# Side-chain substitutions at an antibody interface with PPT2

An antibody approaching this site on human lysosomal thioesterase PPT2 must cover exposed aromatic and aliphatic side chains while accommodating the charged groups beside them. Burying nonpolar surface is generally favorable, whereas stripping water from a charge is costly without a partner to replace it. All structures and binding effects described here are computed, not measured.

Target sequence: SYKPVIVVHGLFDSSYSFRHLLEYINETHPGTVVTVLDLFDGRESLRPLWEQVQGFREAVVPIMAKAPQGVHLICYSQGGLVCRALLSVMDDHNVDSFISLSSPQMGQYGDTDYLKWLFPTSMRSNLYRICYSPWGQEFSICNYWHDPHHDDLYLNASSFLALINGERDHPNATVWRKNFLRVGHLVLIGGPDDGVITPWQSSFFGFYDANETVLEMEEQLVYLRDSFGLKTLLARGAIVRCPMAGISHTAWHSNRTLYETCIEPWLS

Starting antibody Fv: VH: QVQLVQSGAEVKKPGSSVKVSCKASGGTFSDYAISWVRQAPGQGLEYLGYIIPIFGTANYNEKFKGRVTITADKSTSTAYMELSSLRSEDTAVYYCARGHYDILTGPFDYWGQGTMVTVSS VL: DVVMTQSPLSLPVTLGQPASISCRSSQSLVWSHGNTFLNWFQQRPGQSPRRLIYKVSNRDSGVPDRFSGSGSGTDFTLKISRVEAEDVGVYYCMQGTHEPYTFGQGTKLEIK

Predicted complex (target, then binder):
């Protein structure tokens, strides 16, 4: 039988968004237990990411306990950051495939089409003023906002992303790396036509330098220093990169070709 | 010049609610957060919560969670604070204050004139 | 909640003499990379509070240089080098590091 699948949604999202993904899994892996976690829906997805991590941790523990052979995670958008933090803080997780579905893994720096309805005026050059404060860090978007023109503020103020990336010293860094490395596979999915994740290469651990030139994963200091295990995972053959053009941000979980190419092979 | 102009004084009965407005001018409303602080007669200052208008959602002092609602209307550059289930100890001057809520300058750099809310039977 | 304790609560001062107000927090106010969100406010009689000092020692624009802030961790001080008549009022410290944000009890400065 197939390992259970746990699905974690993104910003302003809900379990209904994954109905097509559930259909695809049922067709290709009949009998698979799939749980779409219905926590922090809608505006609750703006709660601090550490609060969300704690809530999702409580929800996944009984599911993992019932499946000693392991589980898979499919984590969409902001949900991919929640899941990565889960894998770092849980010394007893049994995740085989961590499938990161168009997630801003190295952060977000864009007032894109999706964020424009949330932010009716362009704010990307000014959002650092709000986000890099204790007030702003009480909102999830700010927990992974990464302004390449204010990297010193990011490194000082980020309560979430700079910590889980090992970009700021903290006492748990070694333990979090060890825990994250227990994952069987890291499956990175995203593409140039996403329209929301900025730069889209953030889904593959790429990000802007100070000139807004994208540096790929292997050029990032966190990779080179192996801060949370990316270099180790890559050397182990555990990182799968699955880019796909032509898919908008809200369509990743409802595209059959994407599912068959990038997700299905990892749902053993 | 930054100005925060609040609505006028209110007299309320216990058990009712009050909604105080705070209209901002002299800057871009979406560039900062609006906080609410109250001061009972002859007493010190007490923080209620804040809203970051660009996010459209608020954080509250847990003491008041469930009784206080803070909102913002970006089109009118106005923030609102509504306090429900009023008690006599809620009698206070209610201030709005703003700040560039950033690591450089911090909160509460400009304050409104205050709104007296009196709760009596 | 972080408790902010001011001392003294009443401060009569002779014109032209220095004044000093102490503020102690129940927890460290250091947030990240040494950023400490300790602020000082002045409330003149019948007026709204006015921020004087932010992040321990930074004077706001228009605040006279006779006002200075210092301290670290949990212990902070506001000093007025030469008290003037317009300095009469209540002074509050406030921490912005930990939710909920909290104020000290206030120190009433009076000219004796």

Numbering runs sequentially along each chain. Antibody residues are marked heavy or light; all others belong to PPT2. Each variant is compared with the parent sequence, the best design up to that point.

Initially, heavy Ile52, Ile54 and Phe55 in CDR-H2 cover a nonpolar patch that includes target Phe119, Ile130 and Phe139. CDR-H3 meets Arg129 and Trp135, while CDR-L1 lies against Pro134, Asn156 and Ala157.

## Heavy Y101F and light H33D

The variant pairing heavy Y101F with light H33D underperforms the starting design in silico. In the parent, heavy Tyr101 rests on Trp135 and hydrogen-bonds through its backbone to Ser133, while light His33 hydrogen-bonds to Asn156. The variant cannot be placed reliably on the target, so contacts do not explain the loss.

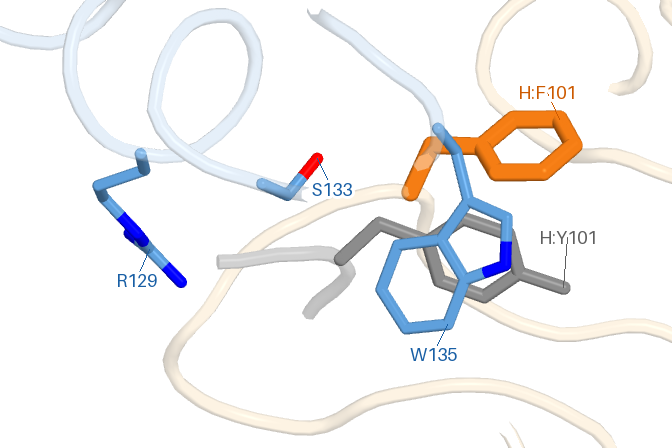
Heavy Y101F near target Arg129, Ser133 and Trp135, with the old side chain gray, the new one orange and target residues blue. Dashes in these pictures mark polar contacts in a single prediction; the discussion ignores those that don't recur across predictions.

## Heavy T57G and light S32R/G34S

Heavy T57G with light S32R/G34S outperforms the parent by a wide margin in silico. Light Ser32 hydrogen-bonds to the Asn156 backbone; arginine keeps a bond to that residue, adds one to the Ala157 backbone and packs against both, despite nearby Arg168. Light Ser34 grazes Asn156, and heavy Gly57 gives up most of threonine's contact with Leu46 and Phe139. Arginine's reach plausibly helps, although its contribution is not isolated. All three substitutions are carried forward.

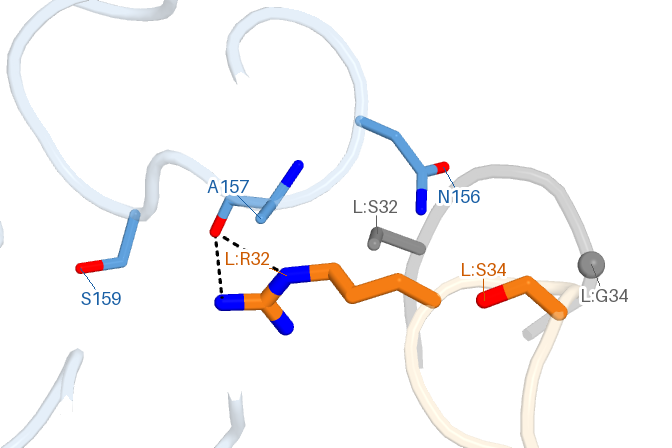
Light S32R/G34S beside target Asn156, Ala157 and Ser159.

## Heavy A58Y

In silico, heavy A58Y underperforms the new parent. Tyrosine, like alanine, only brushes Phe139. Heavy Phe55 gains contacts, but heavy Tyr50 loses its packing and hydrogen bond with Trp135, suggesting that the added ring disturbs its neighbors while contributing little itself.

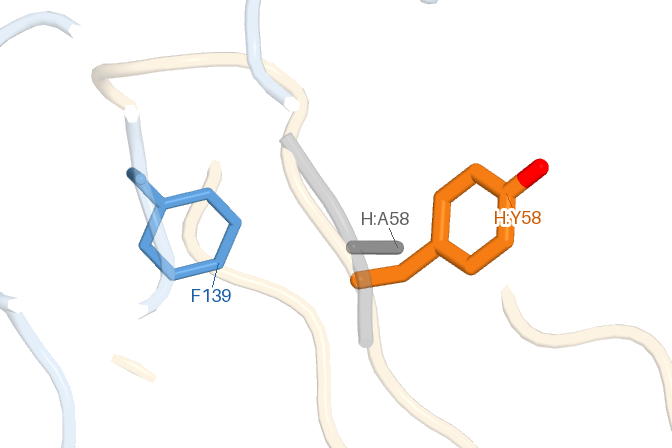
Heavy A58Y beside target Phe139.

## Heavy G106Y

Heavy G106Y underperforms severely in silico. The glycine lies at the fringe of Trp135, and its replacement leaves no dependable model of the complex. In this parent, CDR-H3 may lack the room or flexibility for a ring.

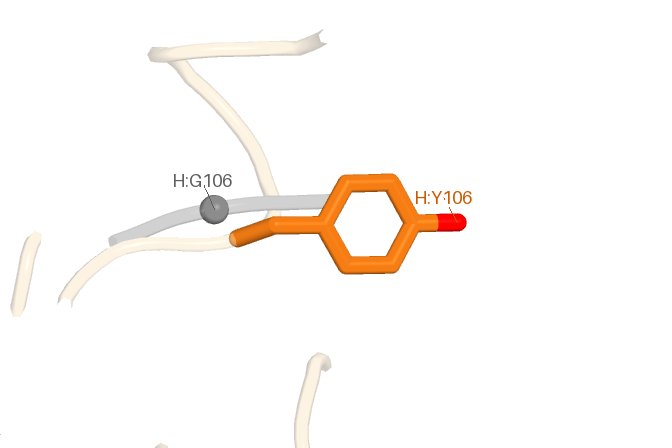
Heavy G106Y, with the parent overlaid on the variant's pose and no target residue near enough to draw.

## Heavy Y101F

Alone, heavy Y101F performs on a par with the parent in silico. Either ring packs against Trp135, so the hydroxyl appears dispensable in this setting. New contacts from heavy Lys74 to Leu118 and heavy Ile103 to Tyr128 bring no evident advantage, and tyrosine stays.

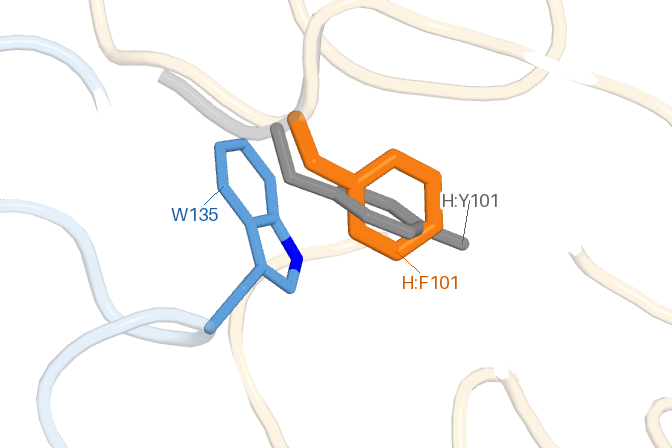
Heavy Y101F against target Trp135.

## Heavy G57A/L104Y

The heavy G57A/L104Y variant slightly outperforms its parent in silico. Alanine's methyl group restores packing against Phe139, and tyrosine extends leucine's contact with Arg129 to Tyr128, although heavy Phe55 loses Ile141. Either addition of buried surface could account for the small gain. Both substitutions enter the parent sequence.

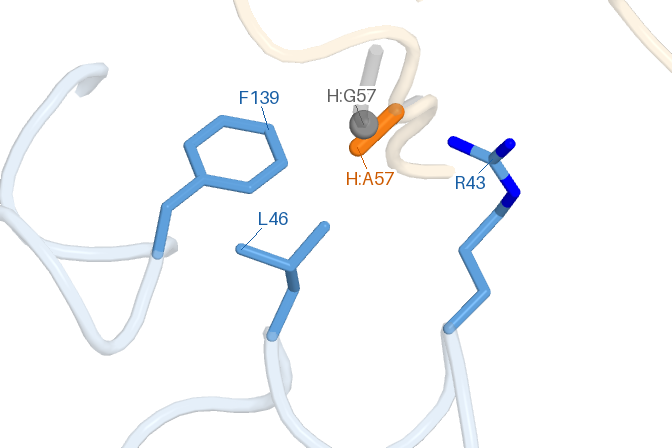
Heavy G57A with target Arg43, Leu46 and Phe139.

## Heavy Y101F and light H33D/E99W/Y101R

Combining heavy Y101F with light H33D/E99W/Y101R leaves performance essentially unchanged in silico. Light Arg101 trades tyrosine's hydrogen bond to Trp135 for a salt bridge with Glu138, while still lying against the tryptophan. Light Trp99 packs against Glu138, which glutamate scarcely reaches; heavy Phe101 adds contact with Ile130, and light Asp33 remains peripheral. Lost hydrogen bonds from CDR-H2 to Arg43 and Trp135 may offset these gains. The parent is retained.

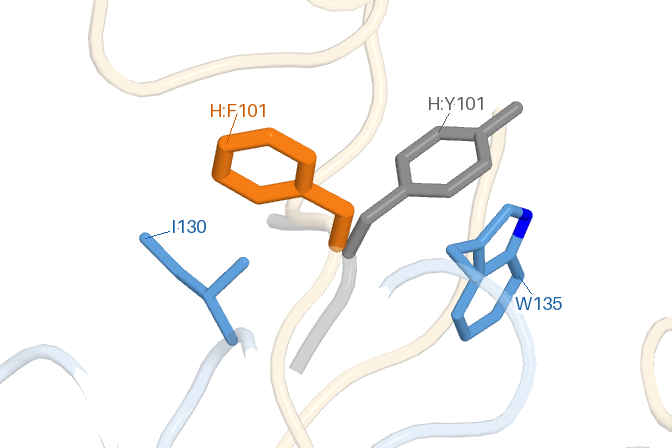
Heavy Y101F with target Ile130 and Trp135.

## Heavy Y101F/G106Y and light H33D

With heavy Y101F/G106Y and light H33D, the design greatly underperforms in silico. Of the original residues, only heavy Tyr101 makes a firm contact, with Trp135. The variant's placement is too uncertain to interpret, but the result resembles that of heavy G106Y alone.

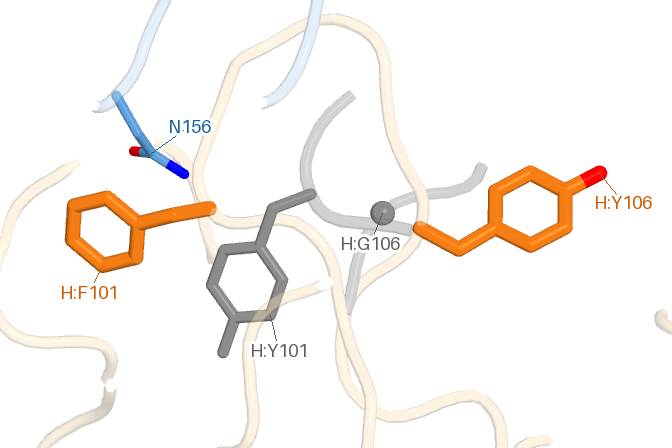
Heavy Y101F/G106Y, with the parent overlaid on the variant's pose and target Asn156 drawn.

## Heavy N59E

Heavy N59E underperforms the parent in silico. Asparagine sits loosely among Arg47, Glu138 and Phe139. Glutamate forms a salt bridge with Arg47 but also presses against the like-charged Glu138, and light Tyr101 loses its hydrogen bond to Trp135. Repulsion between the carboxylates may outweigh the new ion pair.

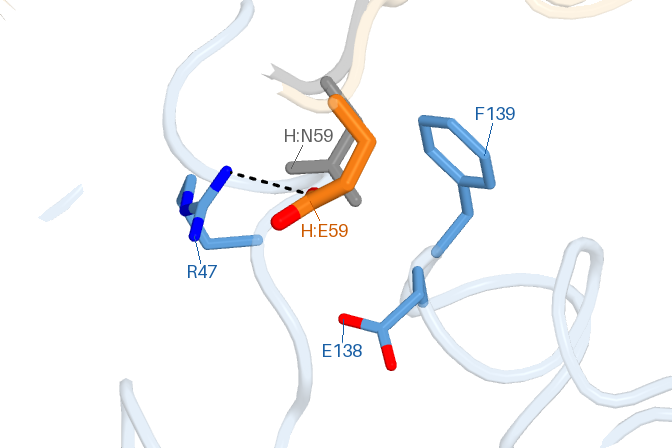
Heavy N59E among target Arg47, Glu138 and Phe139.

## Heavy G56E/G99V and light Y101R

Together, heavy G56E/G99V and light Y101R outperform the parent in silico. Heavy Val99 packs against Trp135, where glycine makes no stable contact. Light Arg101 again exchanges a hydrogen bond to Trp135 for a salt bridge with Glu138, which also gains a bond from heavy Tyr50. Heavy Glu56 simply preserves glycine's backbone bond to Arg43.

A better fit around Trp135 and Glu138 may compensate for reduced CDR-H3 contact with Arg129, though no single substitution can be credited. All three are carried forward.

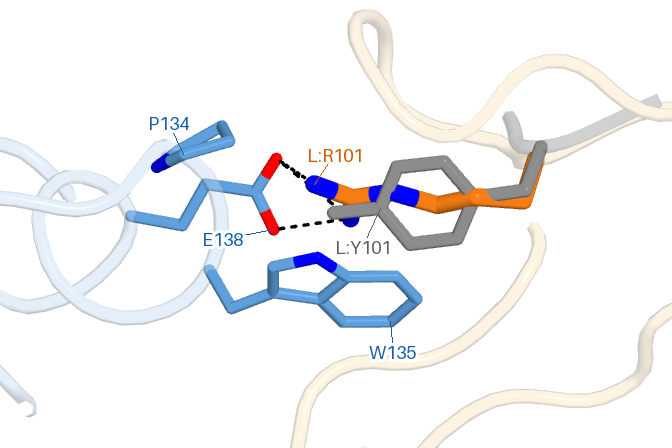
Light Y101R with target Pro134, Trp135 and Glu138.

## Heavy N59F/D102E

Against this parent, heavy N59F/D102E underperforms in silico. Heavy Asn59 now hydrogen-bonds to both Arg47 and Glu138, whereas phenylalanine offers only packing against Pro48 and Glu138. Heavy Glu102 preserves aspartate's salt bridge with Arg129. The lost hydrogen bonds, including that from heavy Tyr50 to Glu138, are a plausible cause, but the substitutions are not tested separately.

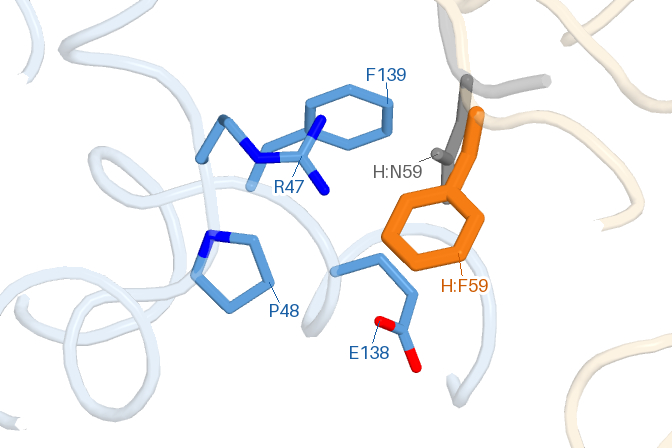
Heavy N59F among target Arg47, Pro48, Glu138 and Phe139.

## Heavy D102E/G106Y

The heavy D102E/G106Y variant also underperforms in silico. Heavy Tyr106, unlike glycine, reaches Ser133, Pro134 and Trp135 and hydrogen-bonds to the Tyr132 backbone. However, the salt bridge from heavy position 102 to Arg129 disappears, and heavy Pro107 leaves Trp135. The loop appears to gain new contacts at the expense of established ones.

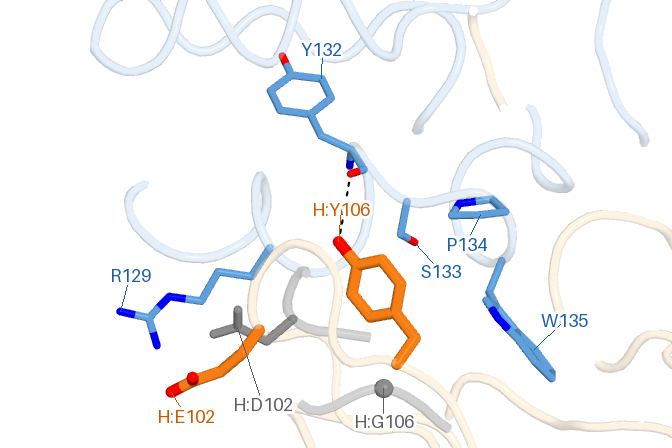
Heavy D102E/G106Y with target Arg129, Tyr132, Ser133, Pro134 and Trp135.

## Heavy G106Y and light H33D/N35K

Heavy G106Y with light H33D/N35K underperforms in silico. None of the replaced residues contacts the target steadily, and among their replacements only light Asp33 does, at Asn156. The cost may be indirect, since heavy Tyr50 and heavy Asn59 both lose hydrogen bonds to Glu138.

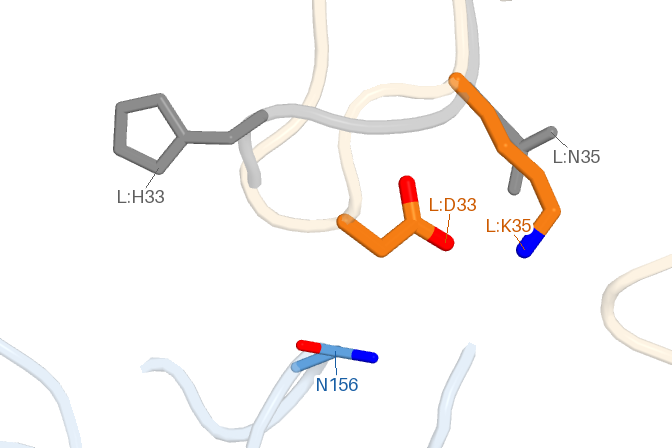
Light H33D/N35K near target Asn156, with the parent overlaid on the variant's pose.

## Heavy Y101F

In the current parent sequence, heavy Y101F probably underperforms in silico. The ring keeps Ile130 but exchanges Arg129 for Trp135, while heavy Phe108 loses Trp135 and heavy Ile52 loses Ile130. Because the same substitution is neutral in an earlier parent, any penalty likely reflects the surrounding packing.

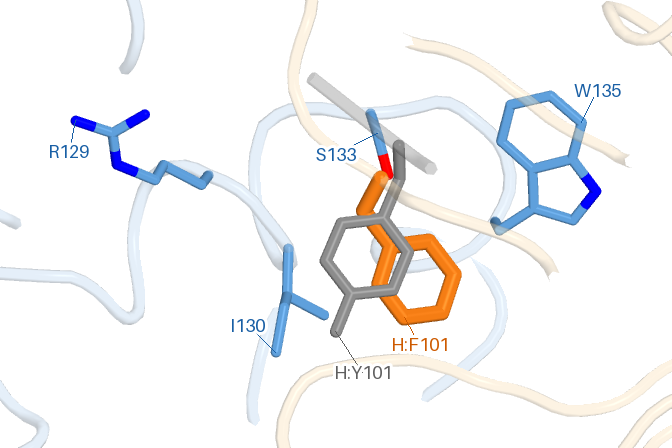
Heavy Y101F with target Arg129, Ile130, Ser133 and Trp135.

## Heavy G106Y and light H33D/S34G

The variant carrying heavy G106Y and light H33D/S34G roughly matches the parent in silico. Heavy Tyr106, like glycine, makes no lasting contact. Light Asp33 gains packing and a backbone hydrogen bond with Asn156, while light Gly34 and light Arg32 lose contact with that residue. Tyrosine is thus tolerated in this combination, for reasons the contacts leave unclear. The parent is retained.

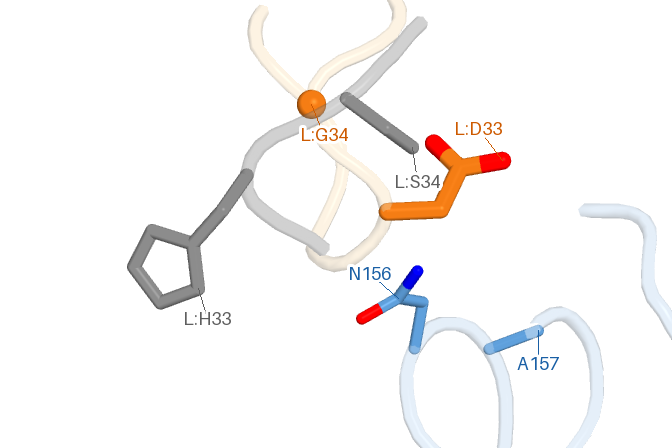
Light H33D/S34G near target Asn156 and Ala157, with the parent overlaid on the variant's pose.

## The resulting design and the preferences of the site

The best design carries heavy G56E/T57A/G99V/L104Y and light S32R/G34S/Y101R. It far outperforms the starting antibody in silico, with a confidently predicted interface.

Final sequence: VH: QVQLVQSGAEVKKPGSSVKVSCKASGGTFSDYAISWVRQAPGQGLEYLGYIIPIFEAANYNEKFKGRVTITADKSTSTAYMELSSLRSEDTAVYYCARVHYDIYTGPFDYWGQGTMVTVSS VL: DVVMTQSPLSLPVTLGQPASISCRSSQSLVWRHSNTFLNWFQQRPGQSPRRLIYKVSNRDSGVPDRFSGSGSGTDFTLKISRVEAEDVGVYYCMQGTHEPRTFGQGTKLEIK

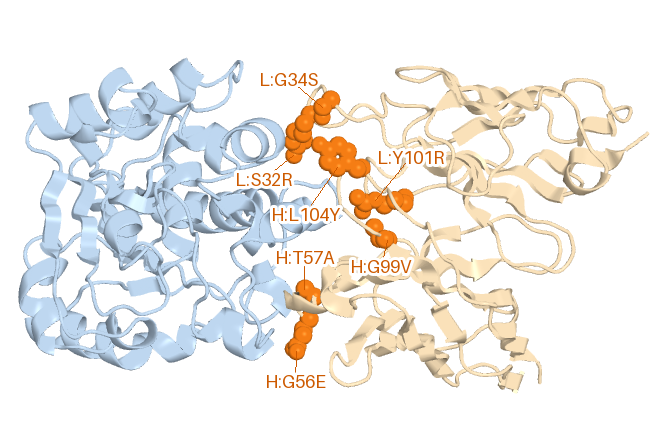
The final complex, with PPT2 pale blue, the antibody pale orange and side chains that differ from the start as orange spheres.

The predictions favor a nonpolar core with carefully matched polar edges. Heavy Ile52, Ile54, Phe55 and Ala57 cover the patch around target Ile130 and Phe139. Heavy Tyr50, Val99, Pro107 and Phe108 surround target Trp135, while the aromatic light Trp31 and Phe37 cover target Pro134. Most of these positions are never varied, so their importance is inferred from modelled contacts.

At the edges, the favored design places an acid at heavy 102 opposite Arg129, arginine at light 101 opposite Glu138, and arginine at light 32 along Asn156 and Ala157, although both arginines arrive with other substitutions. Heavy 59 is best served, among the residues tried, by a neutral amide that can bond to both Arg47 and Glu138.

The predictions argue against glutamate, and possibly phenylalanine, at heavy 59, and against tyrosine at heavy 58. Glycine is the safer choice at heavy 106, where no tyrosine variant improves on its parent, and removing the hydroxyl of heavy Tyr101 offers no predicted benefit. Added bulk is least promising where it displaces the existing contacts around Trp135 and Glu138.